User: The target is an HPt domain-containing protein from Desulfuromonadia: MSDTMDCIEIVVEIDSELLPIVPSFLESRWSDCALIECLLEAGNHEEISRLGHRLKGAGGSYGFDAISDIGIALERAAIRRDREAIVLATETLQNYLERVKIVYV

The starting binder is a nanobody: QVQLVESGGGLVQAGDSLRLACAASGITSSIKVWGWFRQAPGKEREYIARIYSETTFAYYADSVKGRYTISRDNAKNTAYLQMNSLKPEDTANYYCAAKKGYSRPRAPESYDYWGQGTQVTVSS

A model of the two together, with the target as the first chain:
């Protein structure tokens, strides 16, 4: 799989009251990337779908619309058992997490 | 509490192949991600490839994609880097790295353990 280098940062403005929890939130999303791949190898599409649903809700709650969109795509891909779409969603999440820069306002 | 030792480097001709190995000892069950990096003279350490210890999914920098293959053997606590179609531009000191978490696997500063490096020299 490709780890494409992109020098363009993705700036996300987040309420400064969320500063204590956002770093941990983002770190958990990296763990989700590994979990998706484990579940896919196990053929456990139901758990991938549930994870996608959680990403959708969590992204929206913290103001990470891109993570919510990825969660939607992942959930739909898992329902269809679409391996290529699941892999693409996971790569999209990894690239986003590598590029995201938080500005607390 | 993890020691990494690379082996398999050497001098080869352009177009040749080499296989690097990285043997881990110590508390190796803590390893979540294996990575390979390289550093050419006068350049910063460059991310090459990574693989999760728990899956077979492997990821590569664009500069080596299609030519390099990362793998690992958990029973031997060893990661491997198969390098094919080598070019003079691949000349570098190659480092094995491992980390206990999953965050930012392209960033060298995220890795907890490093080998001492093994030199690969590709002559034209």

Where do they meet?

Advisor: Mostly on an acidic, helical face of the target. The binder's CDR2 lies against target Ala34, Glu37, Glu41 and Gln94, while CDR3 reaches Glu27, Trp30, Asn95 and Glu98. Framework and nearby loop residues also meet the target's N-terminus, Met1 to Thr4. Numbering runs sequentially along each chain, without an antibody scheme.

All structures and binding effects here are computed predictions, not measurements. Each variant is compared with the parent, the best design up to that point.

User: What does K99L/S103V do to the binder?

Advisor: It is predicted to strengthen binding and becomes the parent. In CDR3, Ser103 hydrogen-bonds to target Glu27 and rests on Trp30. Valine gives up that bond but packs against both, plausibly a good use of a branched, nonpolar side chain beside an indole ring. Neither lysine nor leucine at binder position 99 makes a lasting target contact, though the credit cannot be divided between the changes.

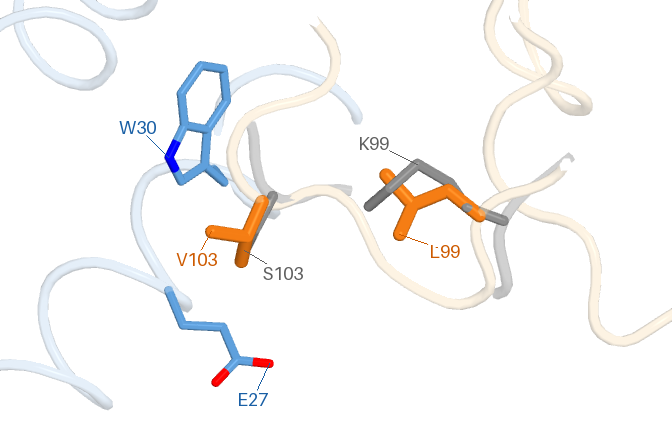
S103V/K99L near target Glu27 and Trp30, with old side chains gray, new ones orange and target residues blue. In every panel, a dashed line is a polar contact in that particular model; the description keeps to bonds found in a majority of the models.

User: And R106Q/A107S, also in CDR3?

Advisor: This pair is predicted to weaken binding. Binder Arg106 forms a salt bridge with target Asp3, hydrogen-bonds to Asn95 and packs on Glu98. Glutamine keeps Asn95 and, like the new Ser107, hydrogen-bonds to Glu98. However, the salt bridge goes, as do binder Tyr47's contacts with Asp3. Neutral hydrogen bonds may not make up for a positive charge here.

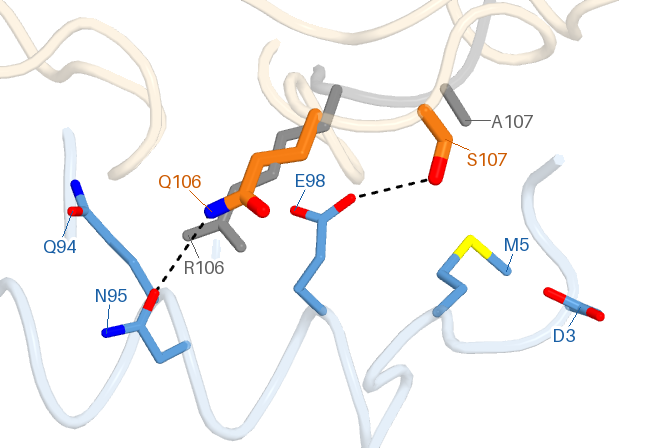
R106Q/A107S with target Asp3, Asn95 and Glu98.

User: What about R50N/T56V in CDR2?

Advisor: Predicted binding weakens sharply, and no reliable pose emerges. In the parent, Arg50 pairs with target Asp3, and Thr56 hydrogen-bonds to target Glu41 through both side chain and backbone. Asparagine is short and neutral, while valine has threonine's shape without its hydroxyl. Either loss could matter.

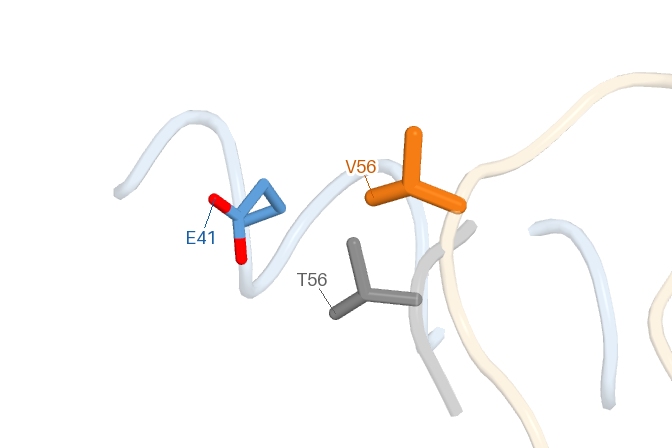
T56V beside target Glu41.

User: How does Y59F/Y102F fare?

Advisor: It is predicted to weaken binding greatly, leaving the placement uncertain. Each change removes only a hydroxyl. The binder's Tyr59 hydrogen-bonds to target Glu37 and Gln94, whereas its Tyr102 packs on target Trp30, Ser31 and Ala34. That makes the Tyr59 hydroxyl the likelier loss, although this pair cannot establish it.

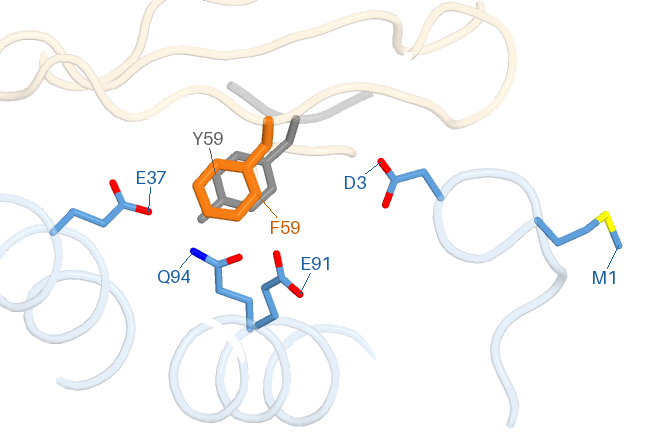
Y59F among target Asp3, Glu37 and Gln94.

User: What happens with R50Y/T55S?

Advisor: Weaker binding is predicted. Tyr50 only grazes target Gln94, where arginine has a salt bridge with Asp3. Ser55 still touches target Glu37 but lacks threonine's hydrogen bond to it and its packing on Cys38, so the methyl group may help seat the hydroxyl. A new salt bridge from binder Arg104 to target Glu98 does not appear to compensate.

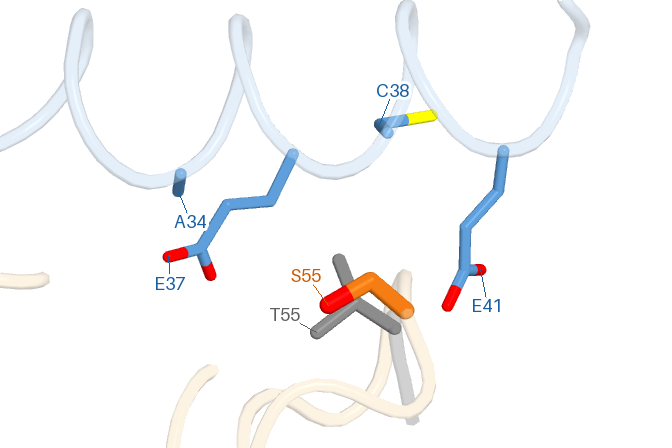
T55S near target Glu37, Cys38 and Glu41.

User: And Y52R/F57V?

Advisor: The prediction is for much weaker binding, without a trustworthy pose. Binder Tyr52 packs on target Ala34 and Glu37 and hydrogen-bonds to Gln94. Binder Phe57 spreads across target Met1, Glu37, Glu41 and Val87. Valine could cover little of that surface, but the arginine may also contribute to the decline.

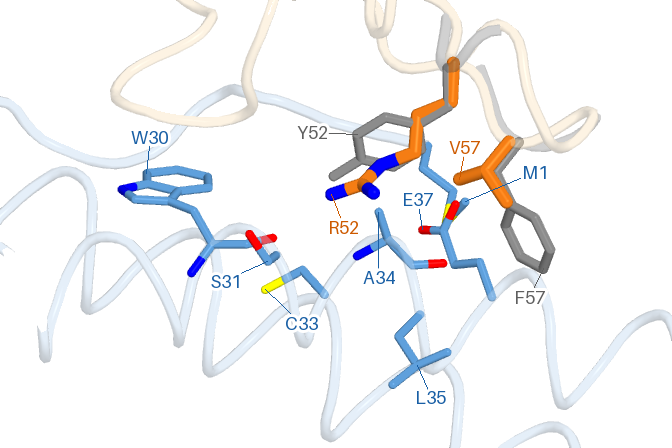
Y52R/F57V overlaid on the parent's pose, near target Met1, Ala34 and Glu37.

User: What does Y59F/R106N do?

Advisor: It is predicted to weaken binding severely, and the complex cannot be placed with confidence. Phe59 has no hydroxyl for target Glu37 and Gln94, and Asn106 lacks the charge that pairs arginine with target Asp3. Y59F has now fared poorly with different partners, which adds to the suspicion without isolating it.

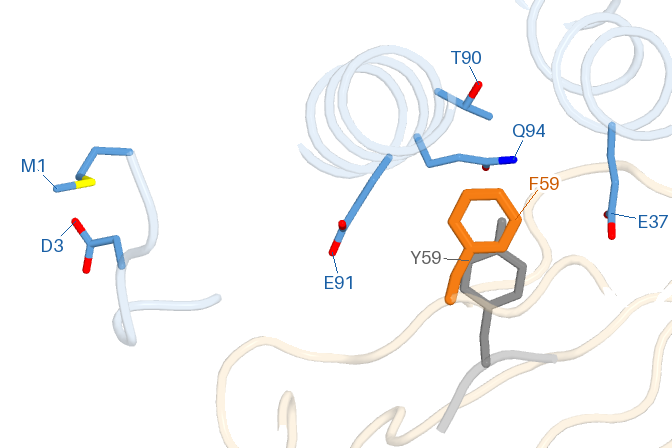
Y59F with target Glu37, Glu91 and Gln94.

User: And Y59A/R106F at the same positions?

Advisor: Here too predicted binding drops steeply, with no dependable pose. Alanine removes both Tyr59's hydroxyl and the ring lying against target Glu37 and Gln94. Phenylalanine supplies bulk at binder position 106, but cannot reproduce arginine's polar bonds to target Asp3 and Asn95.

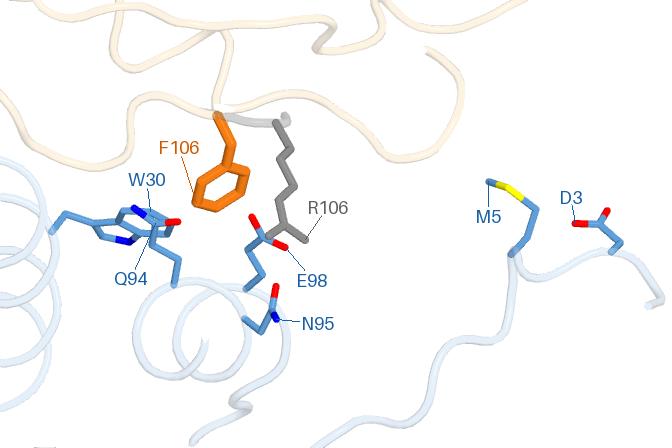
R106F among target Asp3, Trp30, Asn95 and Glu98.

User: What about Y102H/P105L?

Advisor: These changes are predicted to weaken binding greatly, and the docking becomes unclear. Both original CDR3 residues pack on target Trp30. Histidine is smaller and more polar than tyrosine, and leucine lacks proline's backbone constraint. The loop may therefore fit the indole less well.

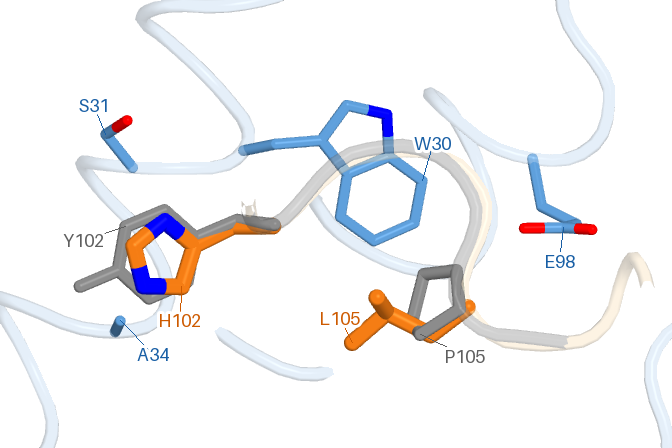
Y102H/P105L overlaid on the parent's pose, around target Trp30, Ser31 and Ala34.

User: How does Y52F/E54R compare?

Advisor: It is predicted to weaken binding. Phe52 retains the packing on target Ala34 and Glu37 but loses the hydrogen bond to Gln94. Arg54, like the glutamate it replaces, only brushes target Cys38 and Glu41, so the charge reversal earns no salt bridge. Binder Tyr47 and Arg50 also lose their hold on target Asp3, for reasons the local contacts do not reveal.

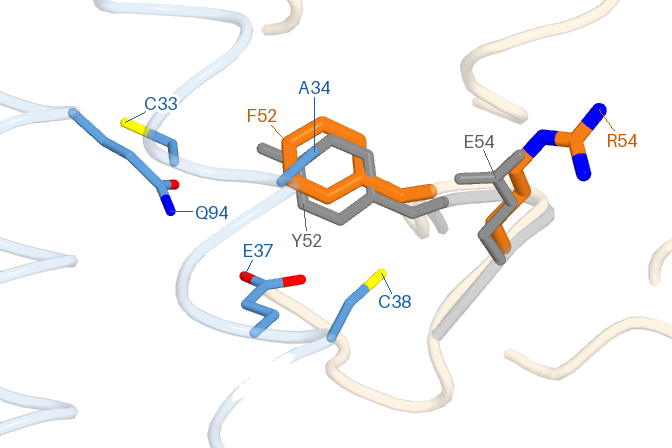
Y52F/E54R near target Ala34, Glu37, Cys38 and Gln94.

User: And Y52M/R104L?

Advisor: Binding is predicted to be far weaker, with no convincing pose. The parent's Arg104 lies on target Trp30 and Glu98 and hydrogen-bonds to the backbone of Glu98 and Val100. Leucine offers neither charge nor side-chain hydrogen bonds, and Met52 is a poor substitute for tyrosine's hydroxyl toward target Gln94. Both positions lose polar character at once.

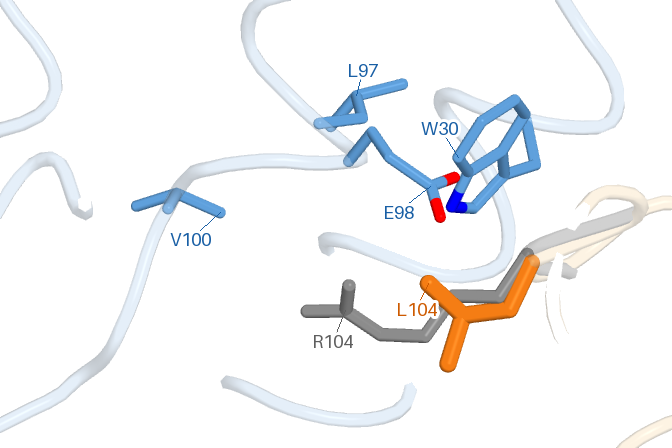
R104L overlaid on the parent's pose, beside target Trp30, Glu98 and Val100.

User: What does Y59W/R106F give?

Advisor: The predictions show weaker binding and a shifted pose. Trp59 merely skims target Gln94, without tyrosine's bonds to it and Glu37. Phe106 packs on target Trp30 and Glu98, but its polar contacts are gone, and binder Tyr47 and Arg50 release target Asp3. The decline is smaller than with Y59A/R106F, suggesting that tryptophan is better tolerated than alanine at 59 in this background.

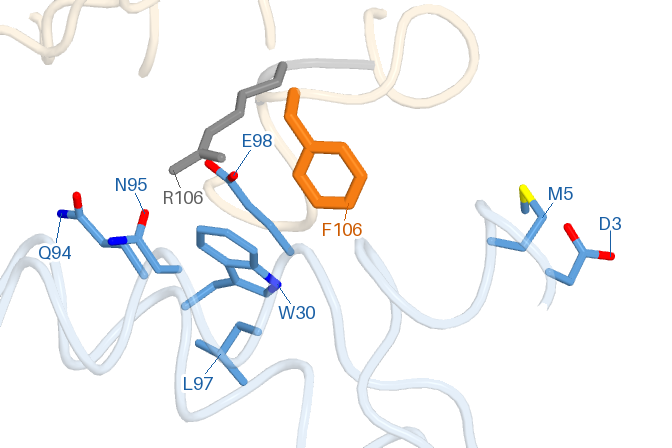
R106F near target Trp30, Asn95 and Glu98.

User: And Y52R/R106G?

Advisor: A large weakening of binding is predicted. Arg52 looks well placed, keeping tyrosine's contacts with target Ala34, Glu37 and Gln94 and adding a salt bridge to Glu37. Gly106, though, has only a glancing contact with target Glu98, and binder Tyr47 and Arg50 again let go of target Asp3. An attractive new salt bridge need not outweigh losses elsewhere.

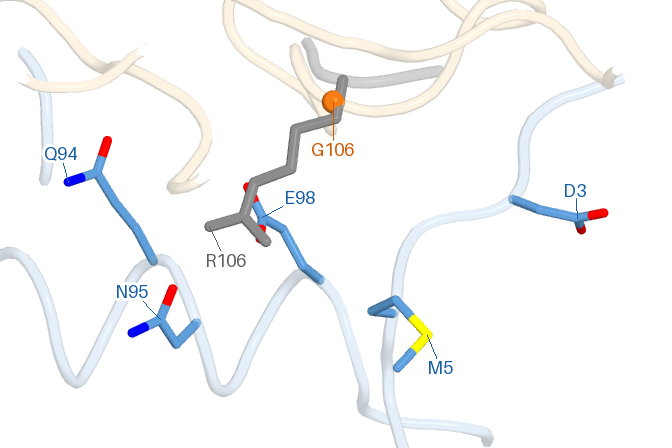
R106G with target Asp3, Asn95 and Glu98.

User: What about T55D/F57Y?

Advisor: It is predicted to weaken binding sharply, and no pose is well supported. Binder Thr55 hydrogen-bonds to target Glu37, so aspartate would bring like charges together. Tyr57 adds a hydroxyl to a ring that packs on target Met1, Glu37, Glu41 and Val87, where there may be little room for it.

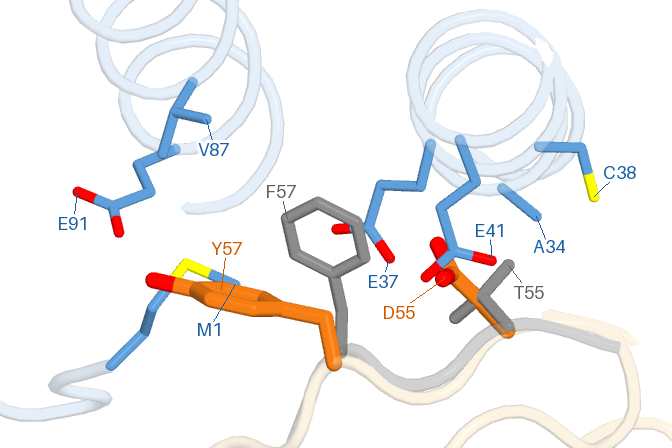
F57Y/T55D overlaid on the parent's pose, near target Glu37, Cys38, Glu41 and Val87.

User: And T56A/F57Y?

Advisor: Predicted binding is again much weaker, with the binder's position unresolved. Ala56 cannot make threonine's side-chain hydrogen bond to target Glu41. Both variants containing F57Y also remove a threonine hydroxyl, so tyrosine alone cannot be blamed.

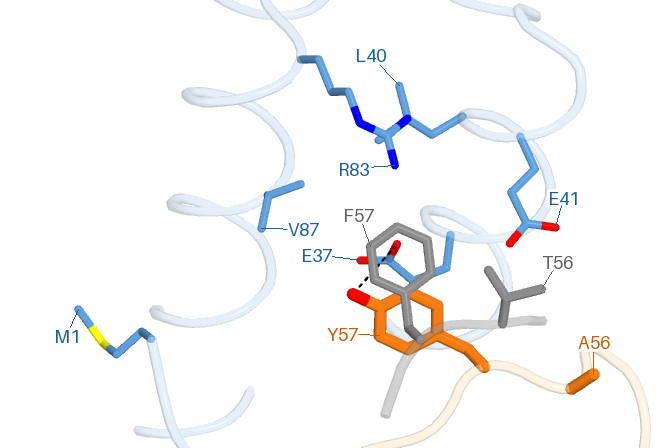
F57Y/T56A beside target Glu37, Glu41 and Val87.

User: How does R50L/F57L do?

Advisor: This variant is predicted to weaken binding greatly and yields no credible pose. Leu50 cannot pair with target Asp3. Leu57 remains hydrophobic but lacks the flat ring that spans target Glu37, Glu41 and Val87, so shape may matter as much as hydrophobicity there.

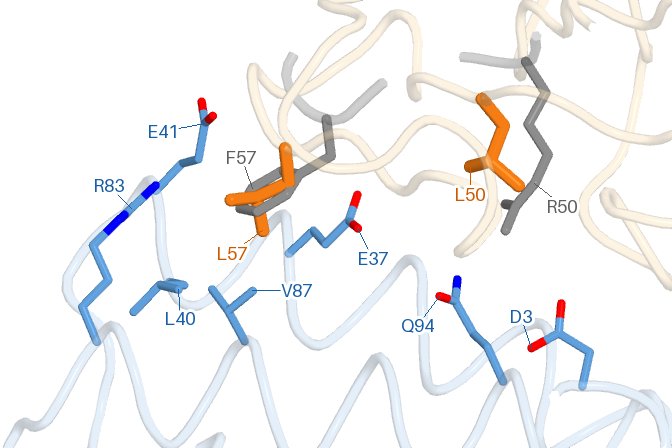
F57L/R50L with target Asp3, Glu37, Glu41 and Val87.

User: What about R50Y/P105K?

Advisor: Far weaker binding is predicted, and the arrangement is uncertain. Tyr50 removes the charge facing target Asp3, while a flexible lysine replaces the proline resting on target Trp30. R50Y does less harm when paired with T55S, which suggests that P105K is the more costly companion.

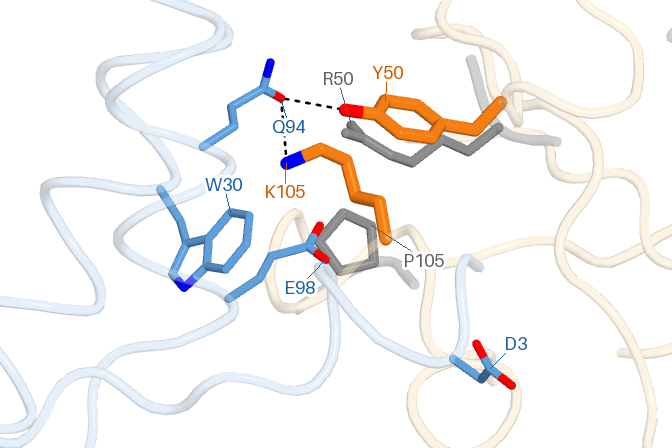
P105K/R50Y near target Asp3, Trp30 and Glu98.

User: And F57R/Y59R?

Advisor: The pair is predicted to weaken binding severely. Arg59 makes salt bridges with target Glu37 and Glu91 and keeps a hydrogen bond to Gln94. But Arg57 gives up phenylalanine's packing and lands near target Arg83, a like charge, while binder Arg50 switches from target Asp3 to Glu37. Even an acidic face has places that seem unsuited to arginine.

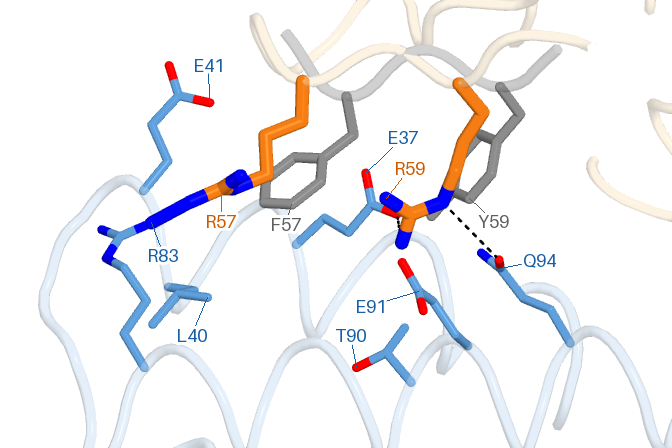
Y59R/F57R among target Glu37, Arg83, Glu91 and Gln94.

User: What does Y52N/R104K do?

Advisor: It is predicted to strengthen binding and becomes the parent. Asn52 trades tyrosine's packing and its bond to target Gln94 for a hydrogen bond to Glu37. Lys104 keeps the positive charge and the packing on target Trp30 and Glu98, but not arginine's bonds to the target backbone. Binder Ala58 also loses its bond to target Met1, and binder Tyr102 leaves target Ser31. The contacts do not fully explain the gain, and neither change is tested alone.

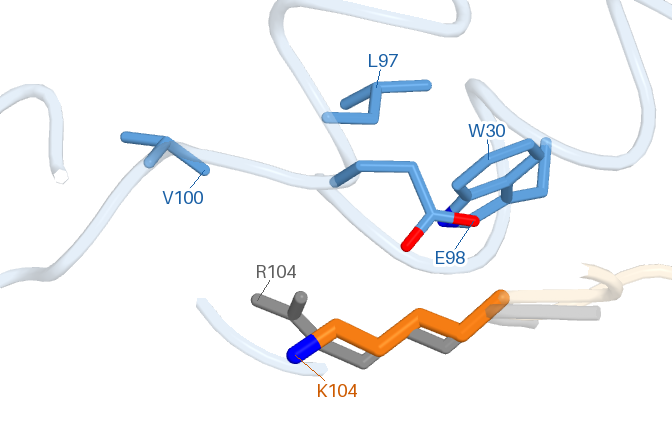
R104K beside target Trp30, Leu97, Glu98 and Val100.

User: Which design is best overall?

Advisor: The one carrying Y52N/K99L/S103V/R104K. It is predicted to bind far more strongly than the start, with moderate confidence in the modelled interface.

Its sequence is: QVQLVESGGGLVQAGDSLRLACAASGITSSIKVWGWFRQAPGKEREYIARINSETTFAYYADSVKGRYTISRDNAKNTAYLQMNSLKPEDTANYYCAALKGYVKPRAPESYDYWGQGTQVTVSS

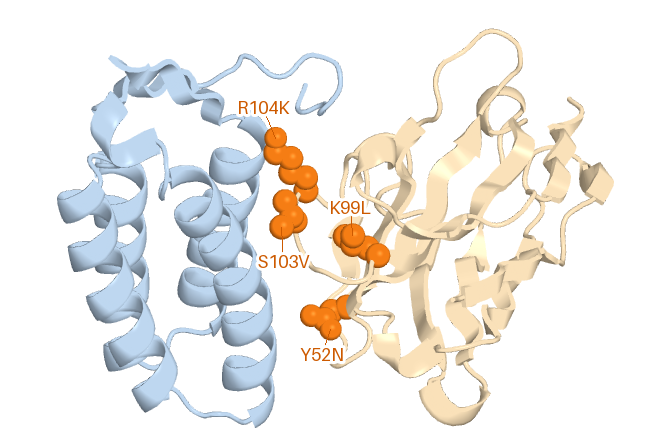
The final complex, with the target pale blue, the binder pale orange and side chains that differ from the start as orange spheres.

User: So what does this target want from a binder?

Advisor: Since the changes come in pairs, individual preferences are inferences. In CDR2, the predictions favor neutral hydrogen-bond donors facing target Glu37 and Glu41: binder Asn52, Thr55 and Thr56. Alongside them, Phe57 supplies a flat ring, and Tyr59 links target Glu37 and Gln94 through its hydroxyl.

In CDR3, they favor close packing around target Trp30 by binder Tyr102, Val103 and Pro105, with long, positive side chains at 104 and 106 near target Glu98. Binder Arg50 and Arg106 are worth keeping, although their partners vary. In the final model Arg50 bonds to target Gln94 and Arg106 to Asn95 and Glu98, and neither holds Asp3, so the target's N-terminus looks like an unreliable anchor.

The predictions argue against stripping the binder's hydroxyls at 55, 56 or 59, replacing Phe57 or Pro105, or neutralizing 50, 104 or 106. They also disfavor an acid beside target Glu37 and a positive charge beside target Arg83.